Scientist: An arginine on one of the target's helices meets several binder side chains at once. What are these proteins?

The target, an HTH cro/C1-type domain-containing protein: MPRSTGSPPWVVDNRRRVGEQIRAARLRAQLTQEAVANRCEMERPNYVRIERGQASATLDTLFLIANALGVPLADLVR

The starting nanobody: QVQLQESGGGLVQPGGSLRLSCAASGSISSINVIGWYRQAPGKQREQVATIGSRGKIKYADSVKGRFTISRDNAKNTVYLQMNSLKPEDTAVYYCNAFRRGIFGVGNDSWGQGTQVTVSS

Folding the sequences together gives this model.
């Protein structure tokens, strides 16, 4: 079951916004979802759920994603 | 930053073979992901074959069984052996080295690319 079950709507909205910012940063870096997942040492479906706001990424995972994309985490969460 | 230089591209007939080389200006032993990407005109750049930090090799589904990636750490070089080439393999092939950054900002190095054209 997704860990996002029961989250307040405003949290879900922000999770989706962060996912969209991650996707935008990936496209600017000209990387596929498979390439980013590979850099994060995670499975592609798990990465895709994060981009879609369908998974509650851990802080460690967000640092790995920011690192993989070559941007500060601040750029992904503002 | 490591500098990367691709070589080995060219024109080849369908069913032919090419071997791409990517020479690095420095050590590749500390690189987290190194390998090959390709981009055909009008398409997104796609991952072709990579070697990860623990030696894990990954291939795109479209090239499995036909392409082989390898590396020689002593020569700081990564290779892509491409067999049974098809017209859809036509693209510019790029070498890429990704190293994680200590403070959360990783580093990409890209080569200039080498053209592979598969045509009769």
């Amino acid at each position: 079951m997704p860990r996002s079950t029961g989250s307040p709507p405003w949290v879900v909205d922000n999770r989706r916004r962060v996912g969209e910012q991650i996707r935008a940063a990936r496209l600017r870096a000209q990387l596929t979802q498979e390439a980013v997942a590979n850099r994060c040492e995670m499975e592609r479906p798990n990465y895709v759920r994060i981009e879609r706001g369908q998974a509650s990424a851990t802080l460690d995972t967000l640092f790995l994603i920011a690192n993989a994309l070559g941007v500060p985490l601040a750029d992904l969460v503002r | 930053q490591v500098q990367l230089q691709e070589s080995g591209g060219g024109l080849v007939q369908p069913g032919g073979s090419l071997r791409l080389s990517c020479a690095a200006s420095g050590s590749i032993s500390s690189i987290n992901v190194i390998g090959w990407y390709r981009q055909a005109p009008g398409k997104q750049r796609e991952q072709v074959a990579t070697i990860g930090s623990r030696g894990k090799i990954k291939y795109a589904d479209s090239v499995k069984g036909r392409f082989t990636i390898s590396r020689d750490n002593a020569k700081n070089t990564v290779y892509l052996q491409m067999n049974s080439l098809k017209p859809e393999d036509t693209a510019v092939y790029y070498c890429n080295a990704f190293r994680r950054g200590i403070f959360g900002v990783g580093n990409d190095s890209w080569g200039q690319g080498t053209q592979v054209t598969v045509s009769s």

Colleague: That arginine is R39. Numbering is sequential along each chain, not by an antibody scheme. All structures and outcomes here are computed, not measured. Each step alters the nanobody and is compared with the reference, the best design so far.

Scientist: Take T50->V + R54->F + G101->V. In CDR2, T50 hydrogen-bonds to target N38 and R54 salt-bridges to target E41; in CDR3, G101's backbone bonds to target N67.

Colleague: This is predicted to impair binding, and no reliable pose emerges. Hydrophobic replacements cannot make those CDR2 bonds, a plausible cause.

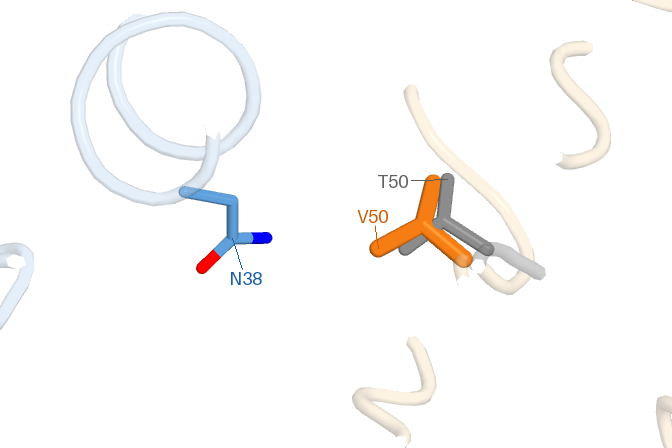
T50->V near target N38, with the old side chain gray, the new one orange and target residues blue. Each close-up shows one of several predicted models, with close polar atoms joined by dashes; the description keeps to bonds found in a majority of the models.

Scientist: What about V33->L + G101->Q? V33, in CDR1, rests against R39.

Colleague: The modelled interface improves, giving a new reference. L33 reaches target N38 as well as R39, and Q101 keeps the backbone bond. Leucine's extra reach may help, though neither change is isolated.

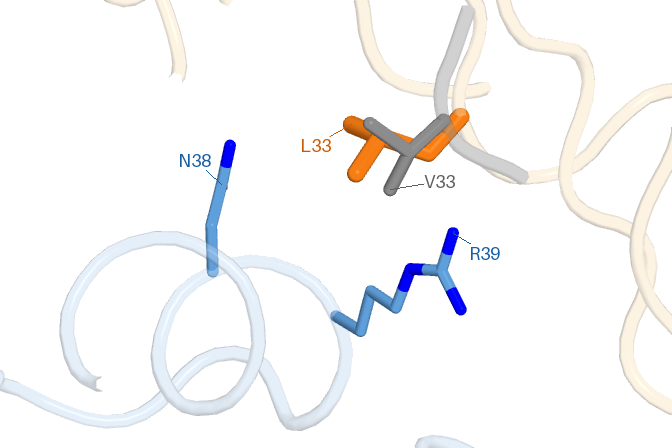
V33->L beside target N38 and R39.

Scientist: Next is L33->D + N96->Q + F98->Y + R100->Y. All four touch R39; F98 also meets target N67 and A68, and R100 pairs with E41.

Colleague: It is far inferior by the score, with no dependable pose. Reworking so much around R39 probably spoils the fit.

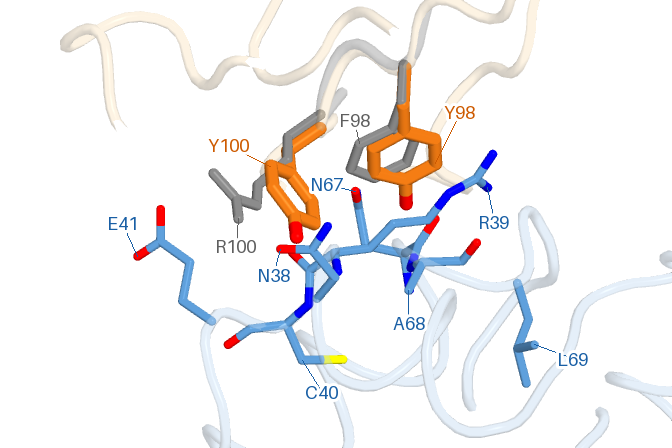
F98->Y + R100->Y, overlaid on the earlier pose, near target R39, E41 and N67.

Scientist: And F98->W + I102->P + V105->I, all in CDR3? I102 has no steady partner, and V105 grazes target G70.

Colleague: Predicted binding is about unchanged, so the reference stays. W98 keeps phenylalanine's partners and I105 meets target P72, without evident net gain.

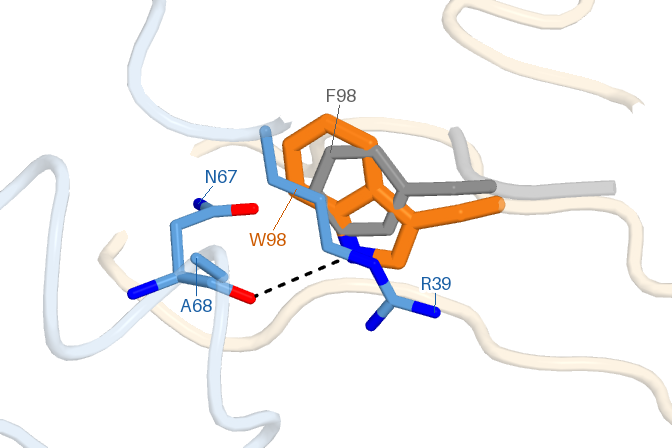
F98->W against target R39, N67 and A68.

Scientist: Suppose K58->F + F98->W + R99->K + I102->P. K58, in CDR2, brushes N38; R99 has no lasting contact.

Colleague: That is superior by the score and is carried forward. F58 lies against target E34, and framework Q44 bonds to the backbone of target L31. The ring may suit E34's carbon stem, but R99->K and retaining V105 also distinguish this from the previous step.

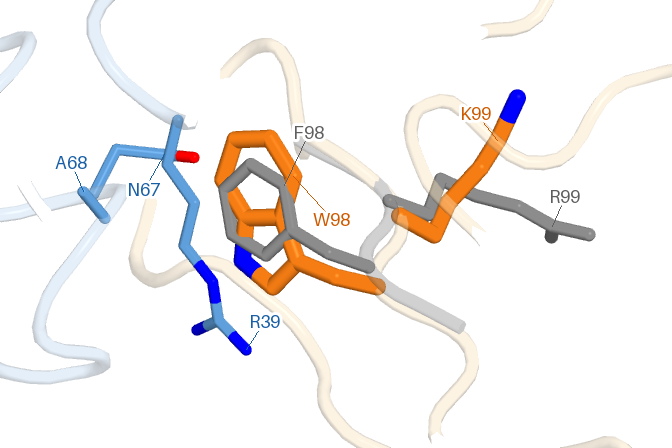
F98->W + R99->K, with target R39, N67 and A68.

Scientist: Then T50->H + F58->S + Q101->Y, at the contacts with N38, E34 and N67?

Colleague: The modelled interface deteriorates sharply, leaving no trustworthy pose. Histidine may be too bulky beside N38, and serine too small to cover E34.

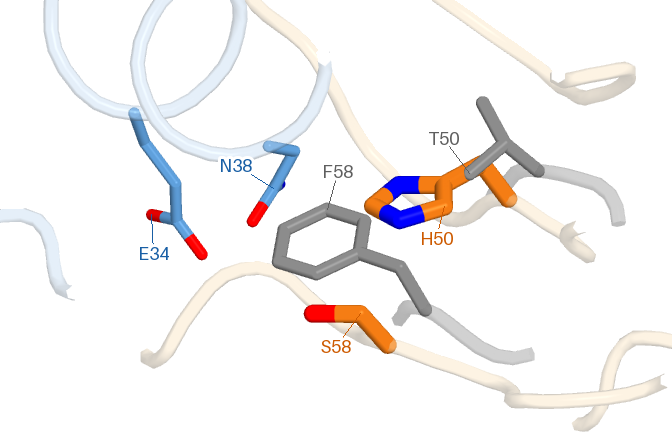
F58->S + T50->H near target E34 and N38.

Scientist: Consider G104->L + G106->A + D108->R in CDR3. Both glycines bond to N67 through their backbones; D108 salt-bridges to R39.

Colleague: These are predicted to impair binding severely, and the pose is uncertain. Arginine would repel R39, and replacing glycines may restrict the loop's shape.

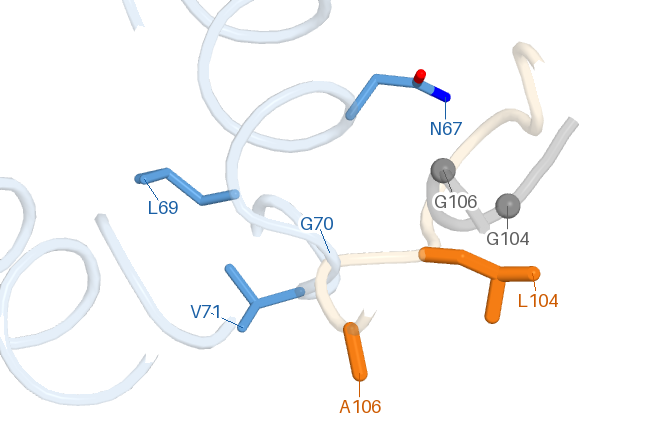
G104->L + G106->A, overlaid on the earlier pose, near target N67 and G70.

Scientist: How about L33->W + F58->H + R100->E + Q101->L? The old residues touch N38 and R39, E34, R39's backbone, and N67, respectively.

Colleague: By the score, it is much inferior. The pose shifts, W33 only skims its partners, and E100 loses the bond to R39. Tryptophan may be oversized, and glutamate unwelcome near target E41.

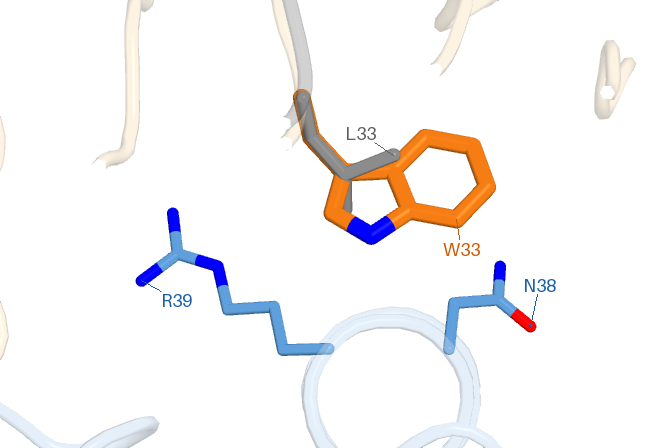
L33->W beside target N38 and R39.

Scientist: And L33->M + G104->E, where leucine covers N38 and R39 and glycine bonds to N67?

Colleague: The modelled interface deteriorates greatly. Both keep those contacts, but the nanobody's T50 and Q44 lose hydrogen bonds. The pair may disturb how it sits; local contacts don't explain the drop.

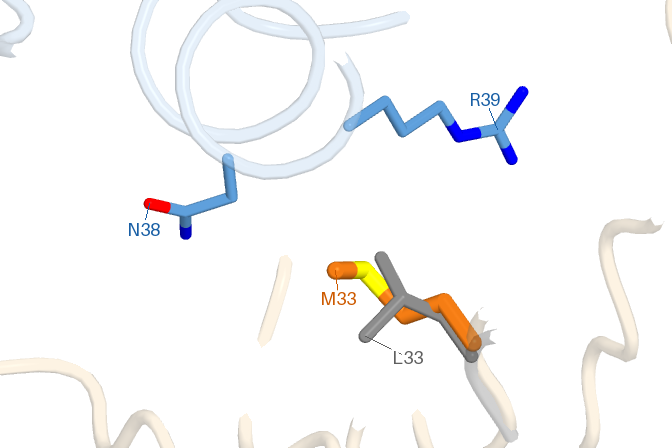
L33->M beside target N38 and R39.

Scientist: Now L33->E + W98->S + R100->E, all at residues touching R39.

Colleague: It is predicted to impair binding heavily, with no credible pose. Added negative charge apparently cannot compensate for losing the ring that spans R39, N67 and A68 and the long R100 side chain.

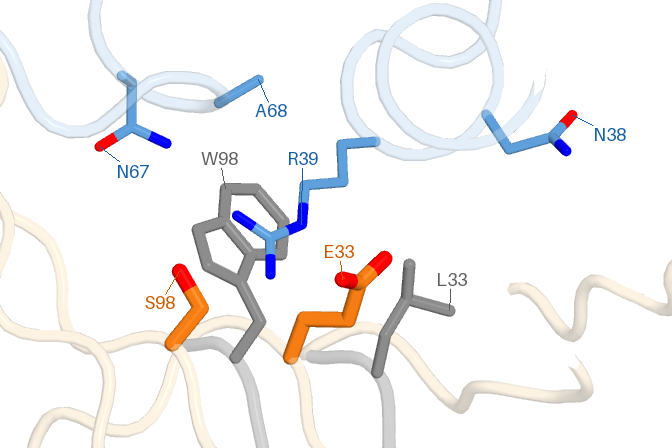
W98->S + L33->E near target N38, R39, N67 and A68.

Scientist: What of L33->E + F58->Y + V105->E + G106->E? Besides the familiar contacts, V105 now lies on target G70, V71 and P72.

Colleague: It is inferior by the score. In a shifted pose, E33 salt-bridges to R39 and Y58 touches target T32 and E34, but E105 and E106 disengage. That largely nonpolar patch probably suits glutamate poorly.

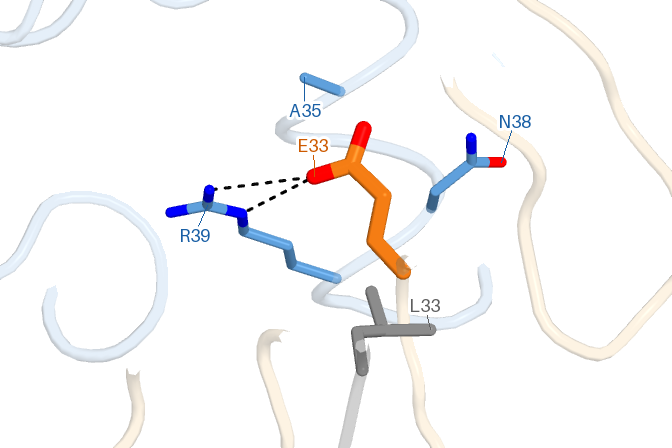
L33->E with target A35, N38 and R39.

Scientist: Take Q101->F + G106->P + D108->F, at two backbone bonds to N67 and the R39 salt bridge.

Colleague: The modelled interface deteriorates badly, and no pose is convincing. Proline lacks a backbone hydrogen to donate and phenylalanine cannot form a salt bridge; either could matter.

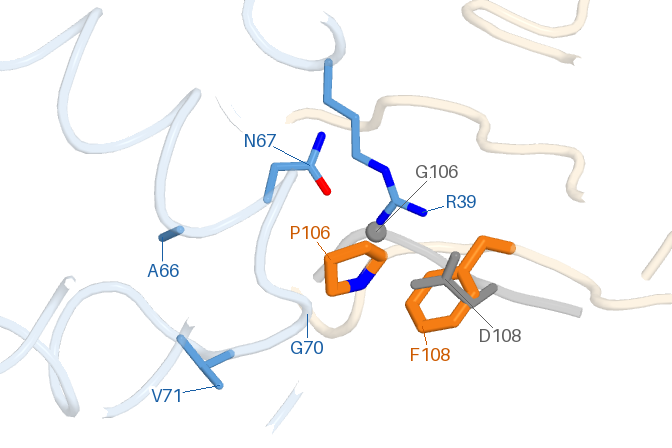
G106->P + D108->F near target R39 and N67.

Scientist: And F103->T + V105->I + N107->T? Of these CDR3 residues, only V105 steadily touches the target, along G70 to P72.

Colleague: This is predicted to improve binding greatly and becomes the reference. I105 covers the same patch, and G104 now bonds to N67's backbone. Since V105->I appeared in an earlier neutral combination, the threonines may contribute by shaping the loop, though neither makes steady contact.

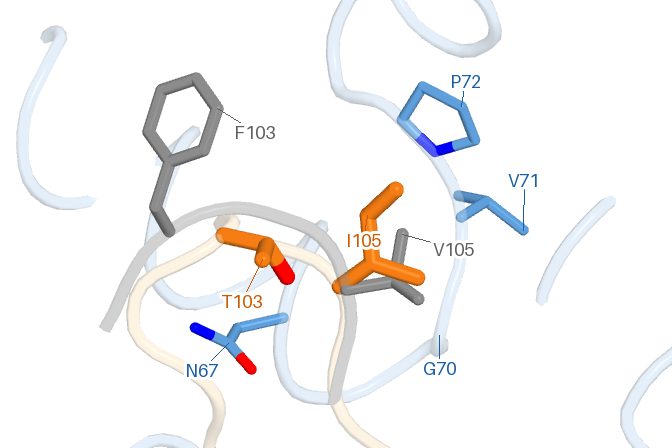
V105->I + F103->T near target N67, G70, V71 and P72.

Scientist: Next, G104->R + I105->V + G106->K, across that patch and both flanking bonds to N67.

Colleague: It comes out far inferior by the score. R104 and K106 lose contact, and V105 keeps only P72. The loop may need glycine's flexibility to lie close.

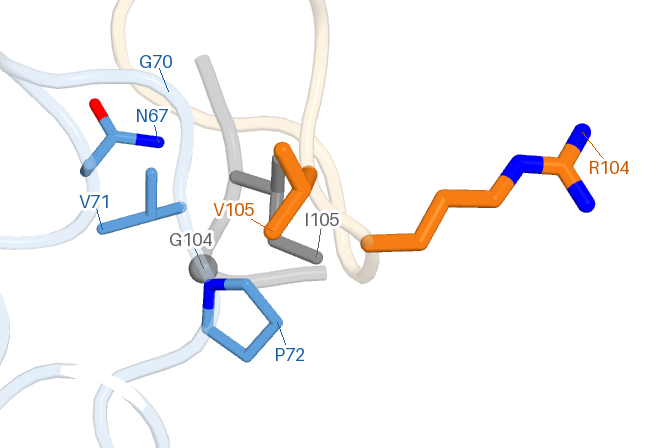
I105->V + G104->R near target N67, G70, V71 and P72.

Scientist: What about L33->R + F58->I + G104->K? L33 covers N38 and R39, F58 covers E34 and N38, and G104 bonds to N67.

Colleague: A large impairment of binding is predicted, without a reliable pose. Positive charge beside R39 is one suspect, the lost ring and glycine others.

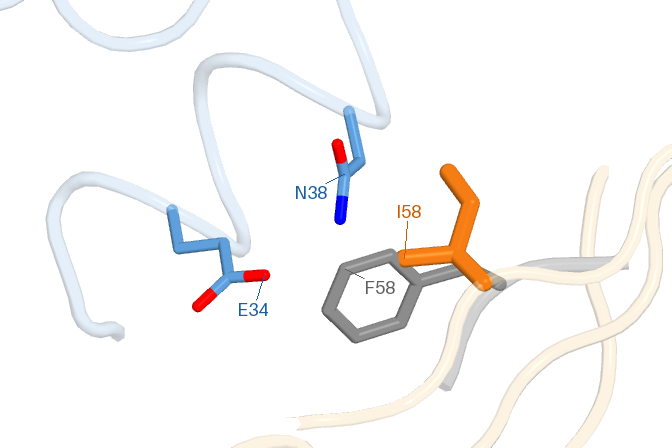
F58->I near target E34 and N38.

Scientist: Then T50->G + G104->H, at the bonds to N38 and N67?

Colleague: The modelled interface deteriorates substantially. H104 keeps its bond and reaches target F63, but G50 loses N38. The missing hydroxyl or a strained loop could be responsible.

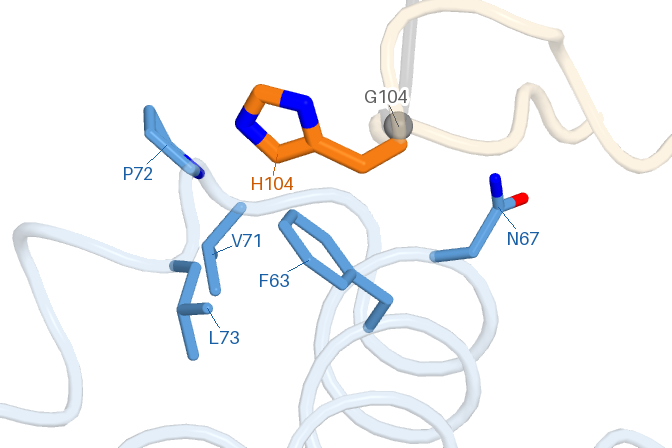
G104->H near target F63, N67 and P72.

Scientist: Consider N32->S in CDR1, with G52->S + I57->L in CDR2. None steadily touches the target.

Colleague: That is superior by the score, so it replaces the reference. The new residues make no steady contact either, leaving the gain unexplained.

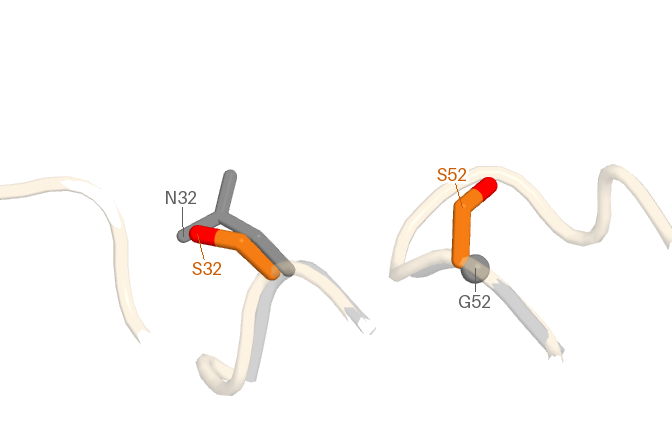
N32->S + G52->S, with no target residue close enough to draw.

Scientist: And G104->R + I105->V + G106->S, where CDR3 follows N67 and the G70 to P72 patch?

Colleague: These are predicted to impair binding strongly. V105 retains the patch and S106 bonds to N67, but R104 disengages, and framework Y37 and R45 lose hydrogen bonds. Again, a reshaped loop may unsettle the fit.

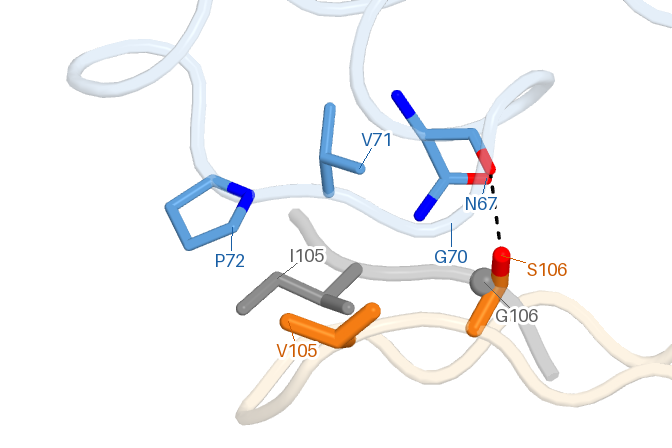
I105->V + G106->S near target N67, G70, V71 and P72.

Scientist: Which design is best overall?

Colleague: The one combining V33->L + G101->Q, then K58->F + F98->W + R99->K + I102->P, then F103->T + V105->I + N107->T, then N32->S + G52->S + I57->L. It is far superior to the start by the score, with a confidently predicted interface.

Its sequence: QVQLQESGGGLVQPGGSLRLSCAASGSISSISLIGWYRQAPGKQREQVATISSRGKLFYADSVKGRFTISRDNAKNTVYLQMNSLKPEDTAVYYCNAWKRQPTGIGTDSWGQGTQVTVSS

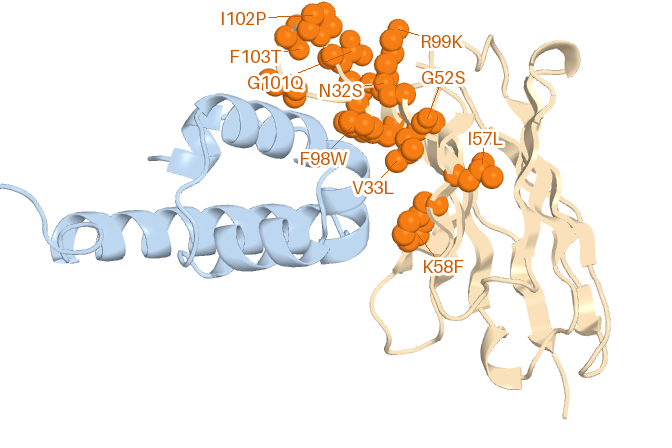
The final complex, target pale blue and nanobody pale orange, with side chains differing from the start as orange spheres.

Scientist: So what does this target want?

Colleague: The predictions favor surrounding target R39 with the nanobody's aliphatic L33, aromatic W98, acidic D108, and hydrogen-bonding Y37, N96 and R100. Target N38 takes polar T50 and Q47, E34 takes the F58 ring, and E41 pairs with R54. Framework Q44 and R45 hold the target's backbone from A29 to L31.

At target N67, they favor backbone bonds from Q101, G104 and G106, with hydrophobic I105 covering G70 to P72. They disfavor replacing those glycines, T50 or D108, and putting charge at binder position 33 or 105. Since changes always come in groups, these preferences remain inferences.